# A nanobody against a DUF4298 domain-containing protein

The target is a DUF4298 domain-containing protein: MSIPERIKKIEKMEKILDEHNLRLGRLKKALDEFKQHQKEYSELKDYYLKGEYLRDVESFDKGEFPTDLKCGVLSEDAVFNLIGDNFNMAVEMLEVATAIIKAH

The starting nanobody, numbered sequentially along its chain: QVQLVESGGGLVQPGGSLRLSCVASGFTISDYIINWFRQAPGKEREFVAGVFAGYSIIYYADSVKGRFTVSRDDAKNTVYLQMNSLKPEDTGVYYCKRLGRRRSDDLWGQGTQVTVSS

A model of the two together, with the target as the first chain:
Amino acid sequence: MSIPERIKKIEKMEKILDEHNLRLGRLKKALDEFKQHQKEYSELKDYYLKGEYLRDVESFDKGEFPTDLKCGVLSEDAVFNLIGDNFNMAVEMLEVATAIIKAH
Amino acid sequence: QVQLVESGGGLVQPGGSLRLSCVASGFTISDYIINWFRQAPGKEREFVAGVFAGYSIIYYADSVKGRFTVSRDDAKNTVYLQMNSLKPEDTGVYYCKRLGRRRSDDLWGQGTQVTVSS
């Protein structure tokens, strides 16, 4: 390869290095925040699965709560879907991690 | 003909065991949450244990943890509640309940009586 061709390749490799370091930094931050929120997520999951949700939906349907109460958590599918989405995210993390390791 | 049918209740002495079955007809349990609830005379219905079947998430009320076990048999479309070390406080009618994405998916069984008494 000529010197000019080697310079172009070095510049390309430098860009790849910088962009990958940026992506690693963003992923690390998001992963740490996600890990830290899992305890609160577990509280919401238990509320939904262990009967409190059902009781509160019944009270909501009877008009027992203020009409201006923000209660999207009592919607039909919000927590049901979130529980599935949280599990499926864990599966995707394993798949991506496995692909990286296999390519090593 | 969508239904849940509980069975396996009965009279047992304290410290005894029972296994309850919740048989589903007209739908596949893997798409739903299946919960066990119980109701003692003069008390509100309370959560006991359950499974979010599609994700194999199994969970228990604190009062039964370590004594009760949820399991399932997909070939029989059935959820089981194995109840060990039974106490008089476990007495009540046990119900299984289907929960899905929509409230119209809610479905209760008719219940099976469990009595723990000497």

All structures and outcomes here are computed, not measured.

## CDR1 and CDR2 against the helices

Step 1 is Ile33Phe, which in this model appears to leave the binder far worse at binding. Ile33 in CDR1 nestles against the target's Tyr48, Leu49 and Phe80, whereas the variant cannot be placed reliably. A rigid ring may be too bulky here.

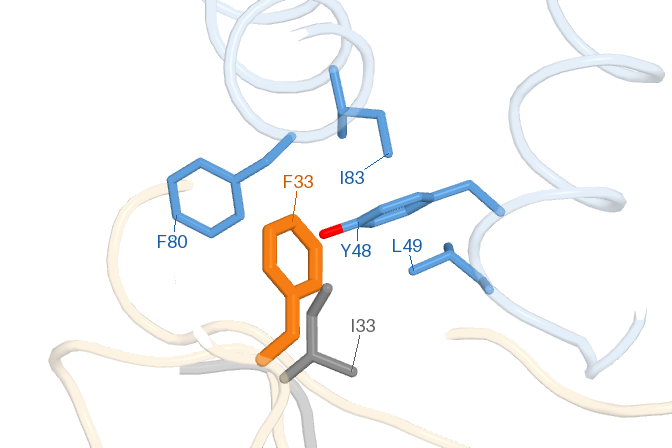
Ile33Phe beside the target's Tyr48, Leu49, Phe80 and Ile83, with the old side chain gray, the new one orange and target residues blue. These views use one predicted model apiece and draw its polar contacts as dashes; the discussion ignores those that don't recur across predictions.

In step 2, Tyr55Asp, predicted affinity falls steeply. The CDR2 tyrosine lies across the target's Gly84 and Phe87, and with aspartate no convincing complex emerges. Glycine leaves an open patch on a helix, which a short, charged side chain probably covers poorly.

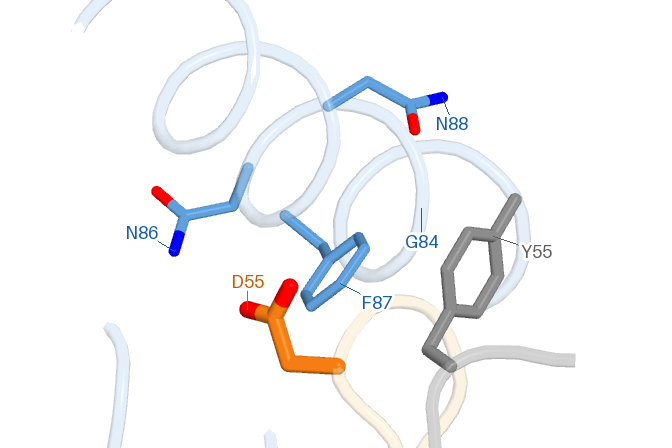
Tyr55Asp, laid onto the earlier design's pose, near the target's Gly84, Phe87 and Asn88.

Step 3, Tyr55Thr/Arg102Ile, is predicted to weaken binding greatly. It removes that same ring along with CDR3's salt bridge to the target's Glu76, and the binder's placement becomes uncertain. Either loss could be responsible.

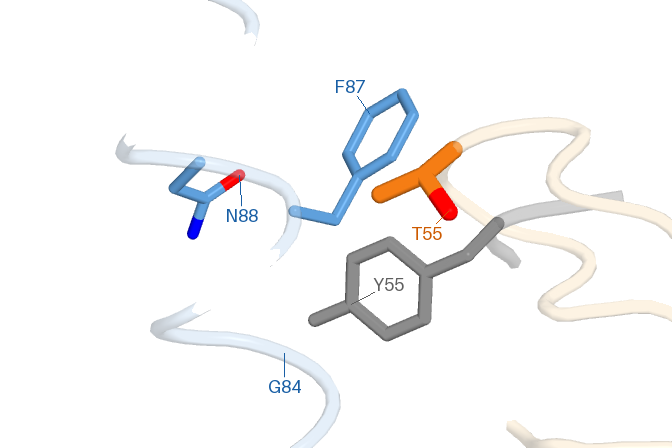
Tyr55Thr near the target's Gly84, Phe87 and Asn88.

## CDR2, CDR3 and the Glu76 loop

With step 4, Ile57Leu/Arg102His, the modelled complex binds more tightly than the starting one. Ile57 only grazes the target's Lys45 and Ile83, while leucine settles against Lys45. His102 replaces the salt bridge to the target's Glu76 with a hydrogen bond and close packing. The binder's Arg103 adds a backbone hydrogen bond to Glu76 but leaves the target's Val57. Either swap may supply the gain, and both carry forward in the current lead.

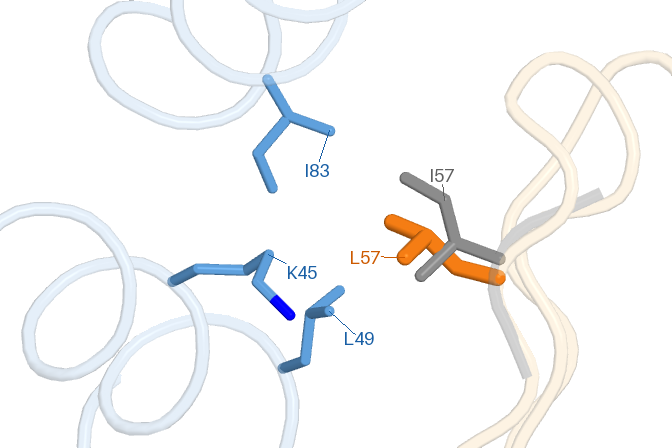
Ile57Leu with the target's Lys45, Leu49 and Ile83.

The step 5 variant, Lys97Leu/Gly100Tyr, shows sharply reduced predicted binding. Lys97 rests on the target's Leu54, which the shorter leucine hardly reaches, and the binder's Phe37 loses Leu54 too. Gly100 skims the target's Tyr48, Glu76 and Phe80; tyrosine only brushes Tyr48. Losing glycine's flexibility may also strain CDR3.

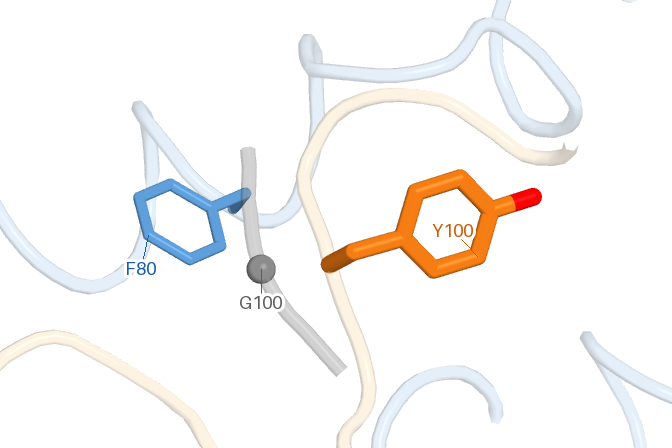
Gly100Tyr near the target's Phe80.

Step 6, Arg101Lys, appears to leave the modelled binder about as good as before. Arginine leans on the target's Phe80 and hydrogen-bonds to Asn81. Lysine keeps Phe80 and trades Asn81 for contact with Asp77, suggesting that this hydrogen bond is replaceable. The current lead keeps arginine.

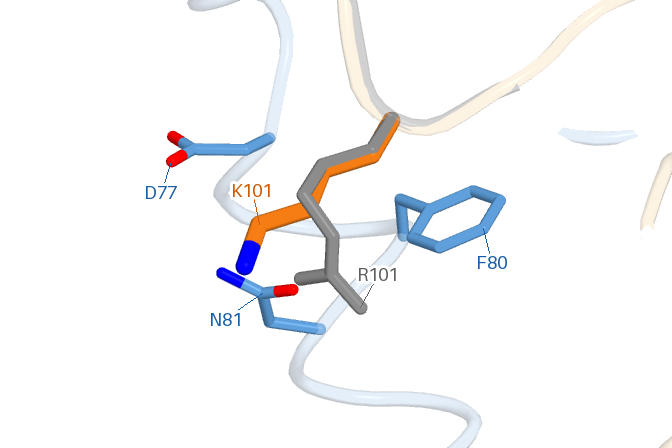
Arg101Lys with the target's Asp77, Phe80 and Asn81.

## Around the target's Leu49, Phe80 and Ile83

In step 7, Phe52Ile/Lys97Arg, computed affinity drops a long way. Phe52 in CDR2 sits against the target's Phe80 and Ile83, but isoleucine makes only glancing contact with Leu49 and Ile83. Arg97 retains the target's Leu54. Other CDR3 contacts form, while the binder's Ile33, Phe37 and Leu57 each lose a partner. The missing ring is a plausible cause, though the swaps are not separated.

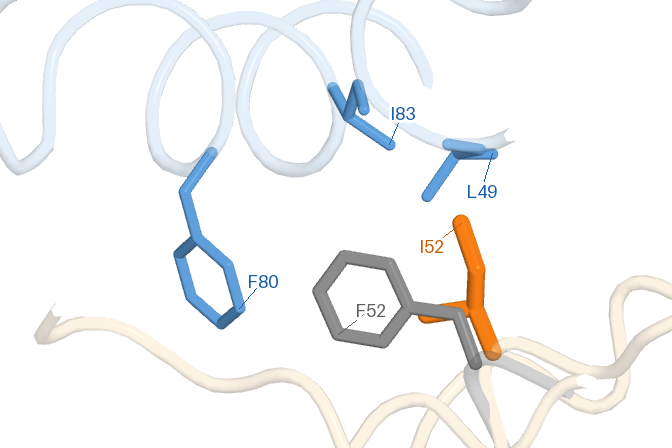
Phe52Ile with the target's Leu49, Phe80 and Ile83.

Step 8, Leu57Met/His102Tyr, is predicted to weaken binding. Methionine still meets the target's Lys45 and tyrosine still meets Glu76, but histidine's hydrogen bond is gone. The binder's Ile33 and Phe37 also let go of the target's Tyr48 and Leu54, respectively. A new salt bridge from the binder's Glu44 to the target's Arg55 apparently cannot compensate.

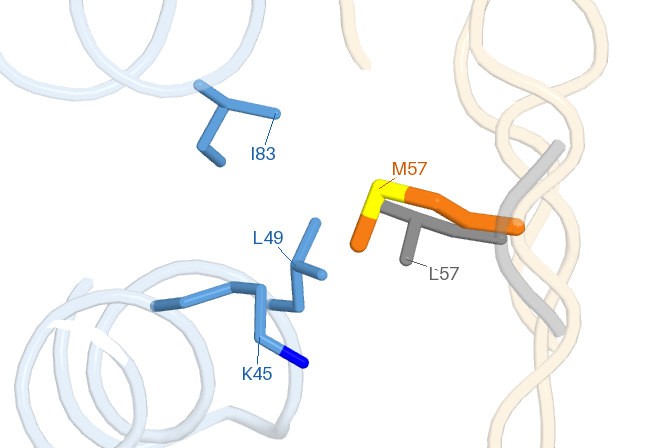
Leu57Met with the target's Lys45, Leu49 and Ile83.

With step 9, Leu57Val/Arg101Thr, the modelled complex binds much less tightly than the current lead and has no dependable arrangement. Both new side chains are shorter and branch near the backbone, so they may fall short of the target's Lys45 (from position 57) and Phe80 and Asn81 (from 101).

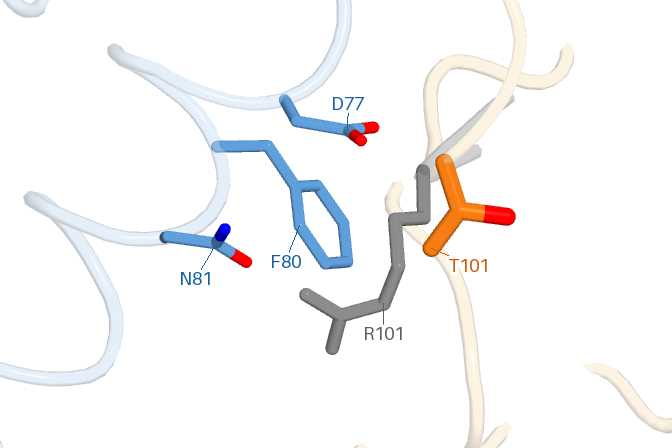
Arg101Thr near the target's Asp77, Phe80 and Asn81.

Step 10's variant, Phe52Gln, shows greatly reduced predicted binding. A polar amide replaces the ring that met the target's Phe80 and Ile83, and the model finds no trustworthy fit. This single swap suggests that the patch needs a hydrophobic partner.

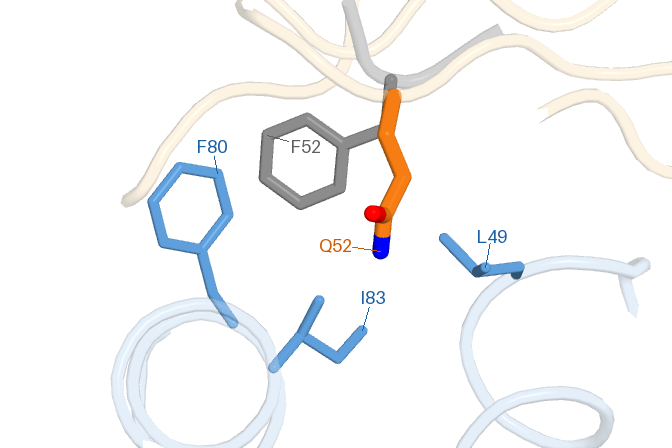
Phe52Gln, laid onto the earlier design's pose, near the target's Leu49, Phe80 and Ile83.

Step 11, Phe52Trp, appears in the model to make the binder better at binding. Tryptophan keeps the target's Phe80 and Ile83 and also reaches Leu49, although the binder's Ile33 gives up Tyr48 and Leu49. Farther off, the binder's Arg103 closes against the target's Glu76. The broader ring probably fills the hydrophobic patch more completely, and Trp52 joins the current lead.

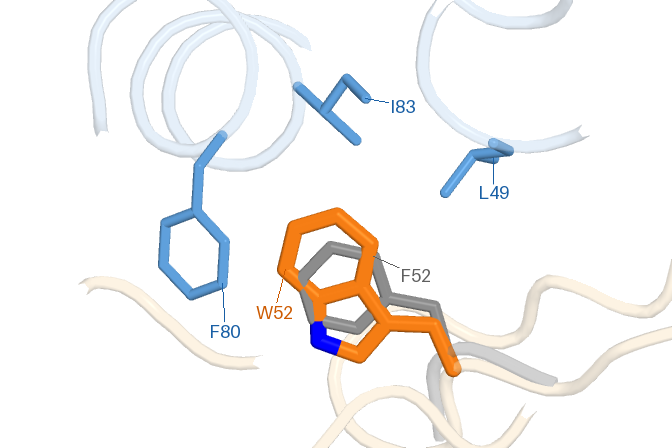
Phe52Trp with the target's Leu49, Phe80 and Ile83.

## CDR2 and CDR3 along the helical face

In step 12, Tyr55Lys/Arg101Pro, predicted affinity slips. Lysine still spans the target's Gly84 and Phe87, presumably using its long carbon chain. Proline keeps the target's Phe80 without the Asn81 hydrogen bond, and the binder's neighboring His102 loses its hold on Glu76. Proline's constrained backbone may reshape the loop, though lysine could share the blame.

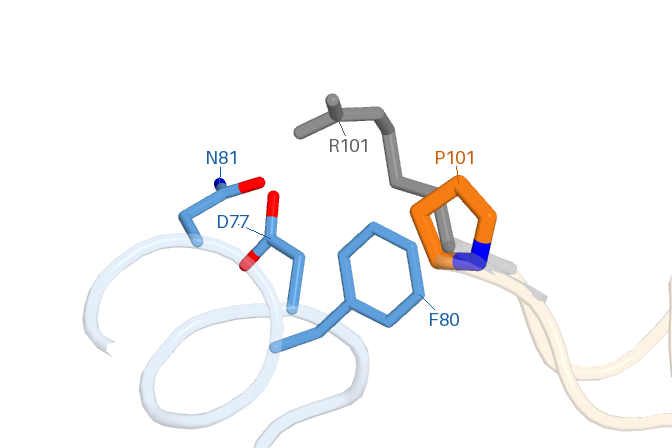
Arg101Pro with the target's Asp77, Phe80 and Asn81.

Step 13, Leu99Met, is predicted to strengthen binding. Leu99 touched the target's Tyr48 in the starting design but has no consistent partner in the current lead. Methionine restores that contact, probably because its longer, flexible chain can reach the ring. Met99 carries forward.

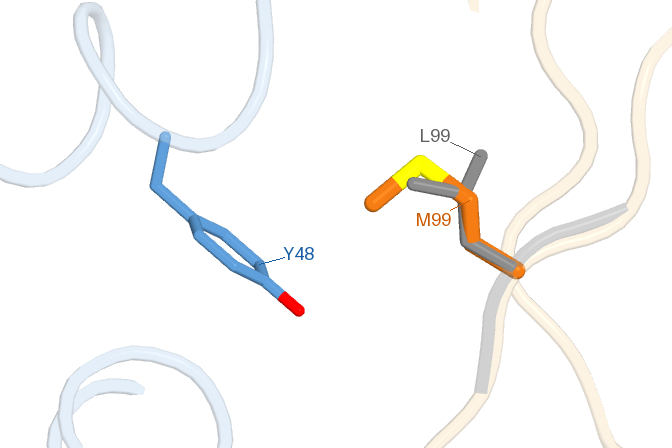
Leu99Met beside the target's Tyr48.

With step 14, Tyr59Phe, the modelled complex binds less tightly than the current lead. Either ring lies against the target's Leu49 and Lys50, but the binder's Asn35 loses its hydrogen bond to the Leu49 backbone. The hydroxyl may support that arrangement indirectly, though the contacts do not show how.

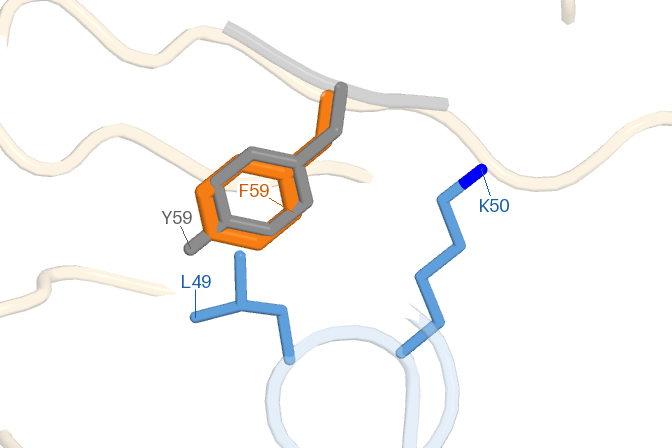
Tyr59Phe with the target's Leu49 and Lys50.

The variant in step 15, Leu57Trp/Met99Val, shows far poorer predicted binding. Leu57 and Met99 meet the target's Lys45 and Tyr48, respectively, whereas the variant has no well-defined position on the target. Tryptophan may crowd its site, valine may be too short, or both.

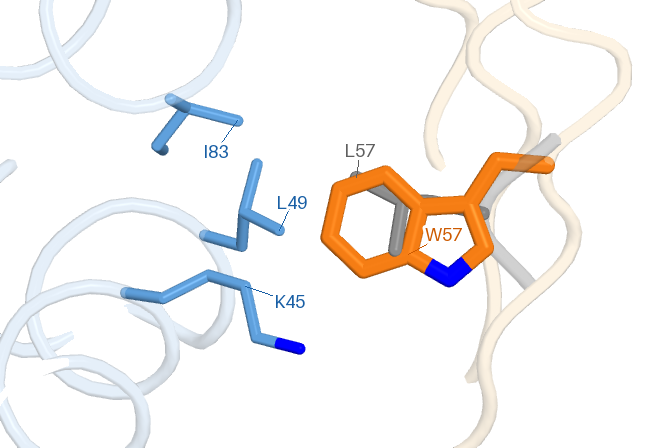
Leu57Trp near the target's Lys45, Leu49 and Ile83.

Step 16, Trp52Tyr/Tyr55Phe, appears to leave the modelled binder much worse at binding. Tyr52 retains the target's Phe80 but loses Leu49 and Ile83. Phe55 keeps Gly84 and Phe87 and adds Phe80 and Ile83. The binder's Leu57 shifts from the target's Lys45 to Leu49 and Ile83, and its Arg101 loses the Asn81 hydrogen bond. The new contacts apparently cannot replace the old arrangement.

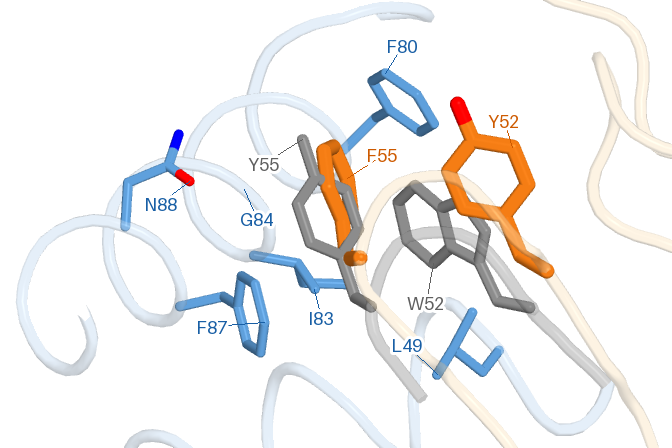
Trp52Tyr/Tyr55Phe with the target's Leu49, Phe80, Ile83, Gly84 and Phe87.

## The whole interface

The best design comes from step 13 and carries Phe52Trp/Ile57Leu/Leu99Met/Arg102His. It is predicted to bind far better than the start, with a confidently modelled interface.

Its sequence: QVQLVESGGGLVQPGGSLRLSCVASGFTISDYIINWFRQAPGKEREFVAGVWAGYSLIYYADSVKGRFTVSRDDAKNTVYLQMNSLKPEDTGVYYCKRMGRHRSDDLWGQGTQVTVSS

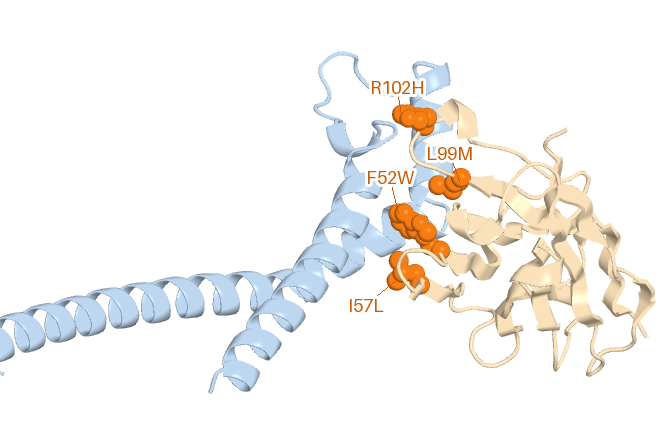
The final complex, with the target pale blue, the binder pale orange and side chains that differ from the start as orange spheres.

The predictions favor hydrophobic cover for the target's Leu49, Phe80 and Ile83, with tryptophan at binder position 52 and the compact Ile33 alongside. They also favor Tyr55 over the target's Gly84 and Phe87, Tyr59 against Leu49 and Lys50, and flexible Met99 reaching Tyr48. At 101, either long, basic side chain serves beside the target's Phe80.

Leu57 against the target's Lys45 and His102 hydrogen-bonding to Glu76 are favored as a pair. The binder's Phe37 and Lys97 cover the target's Leu54, while its Arg103 forms a salt bridge with Asp61.

Single swaps argue against phenylalanine at 33, glutamine at 52, aspartate at 55 and removing the hydroxyl at 59. Paired swaps suggest, less firmly, avoiding short branched residues at 52, 55, 57, 99 and 101, tryptophan at 57, tyrosine at 100 and proline at 101.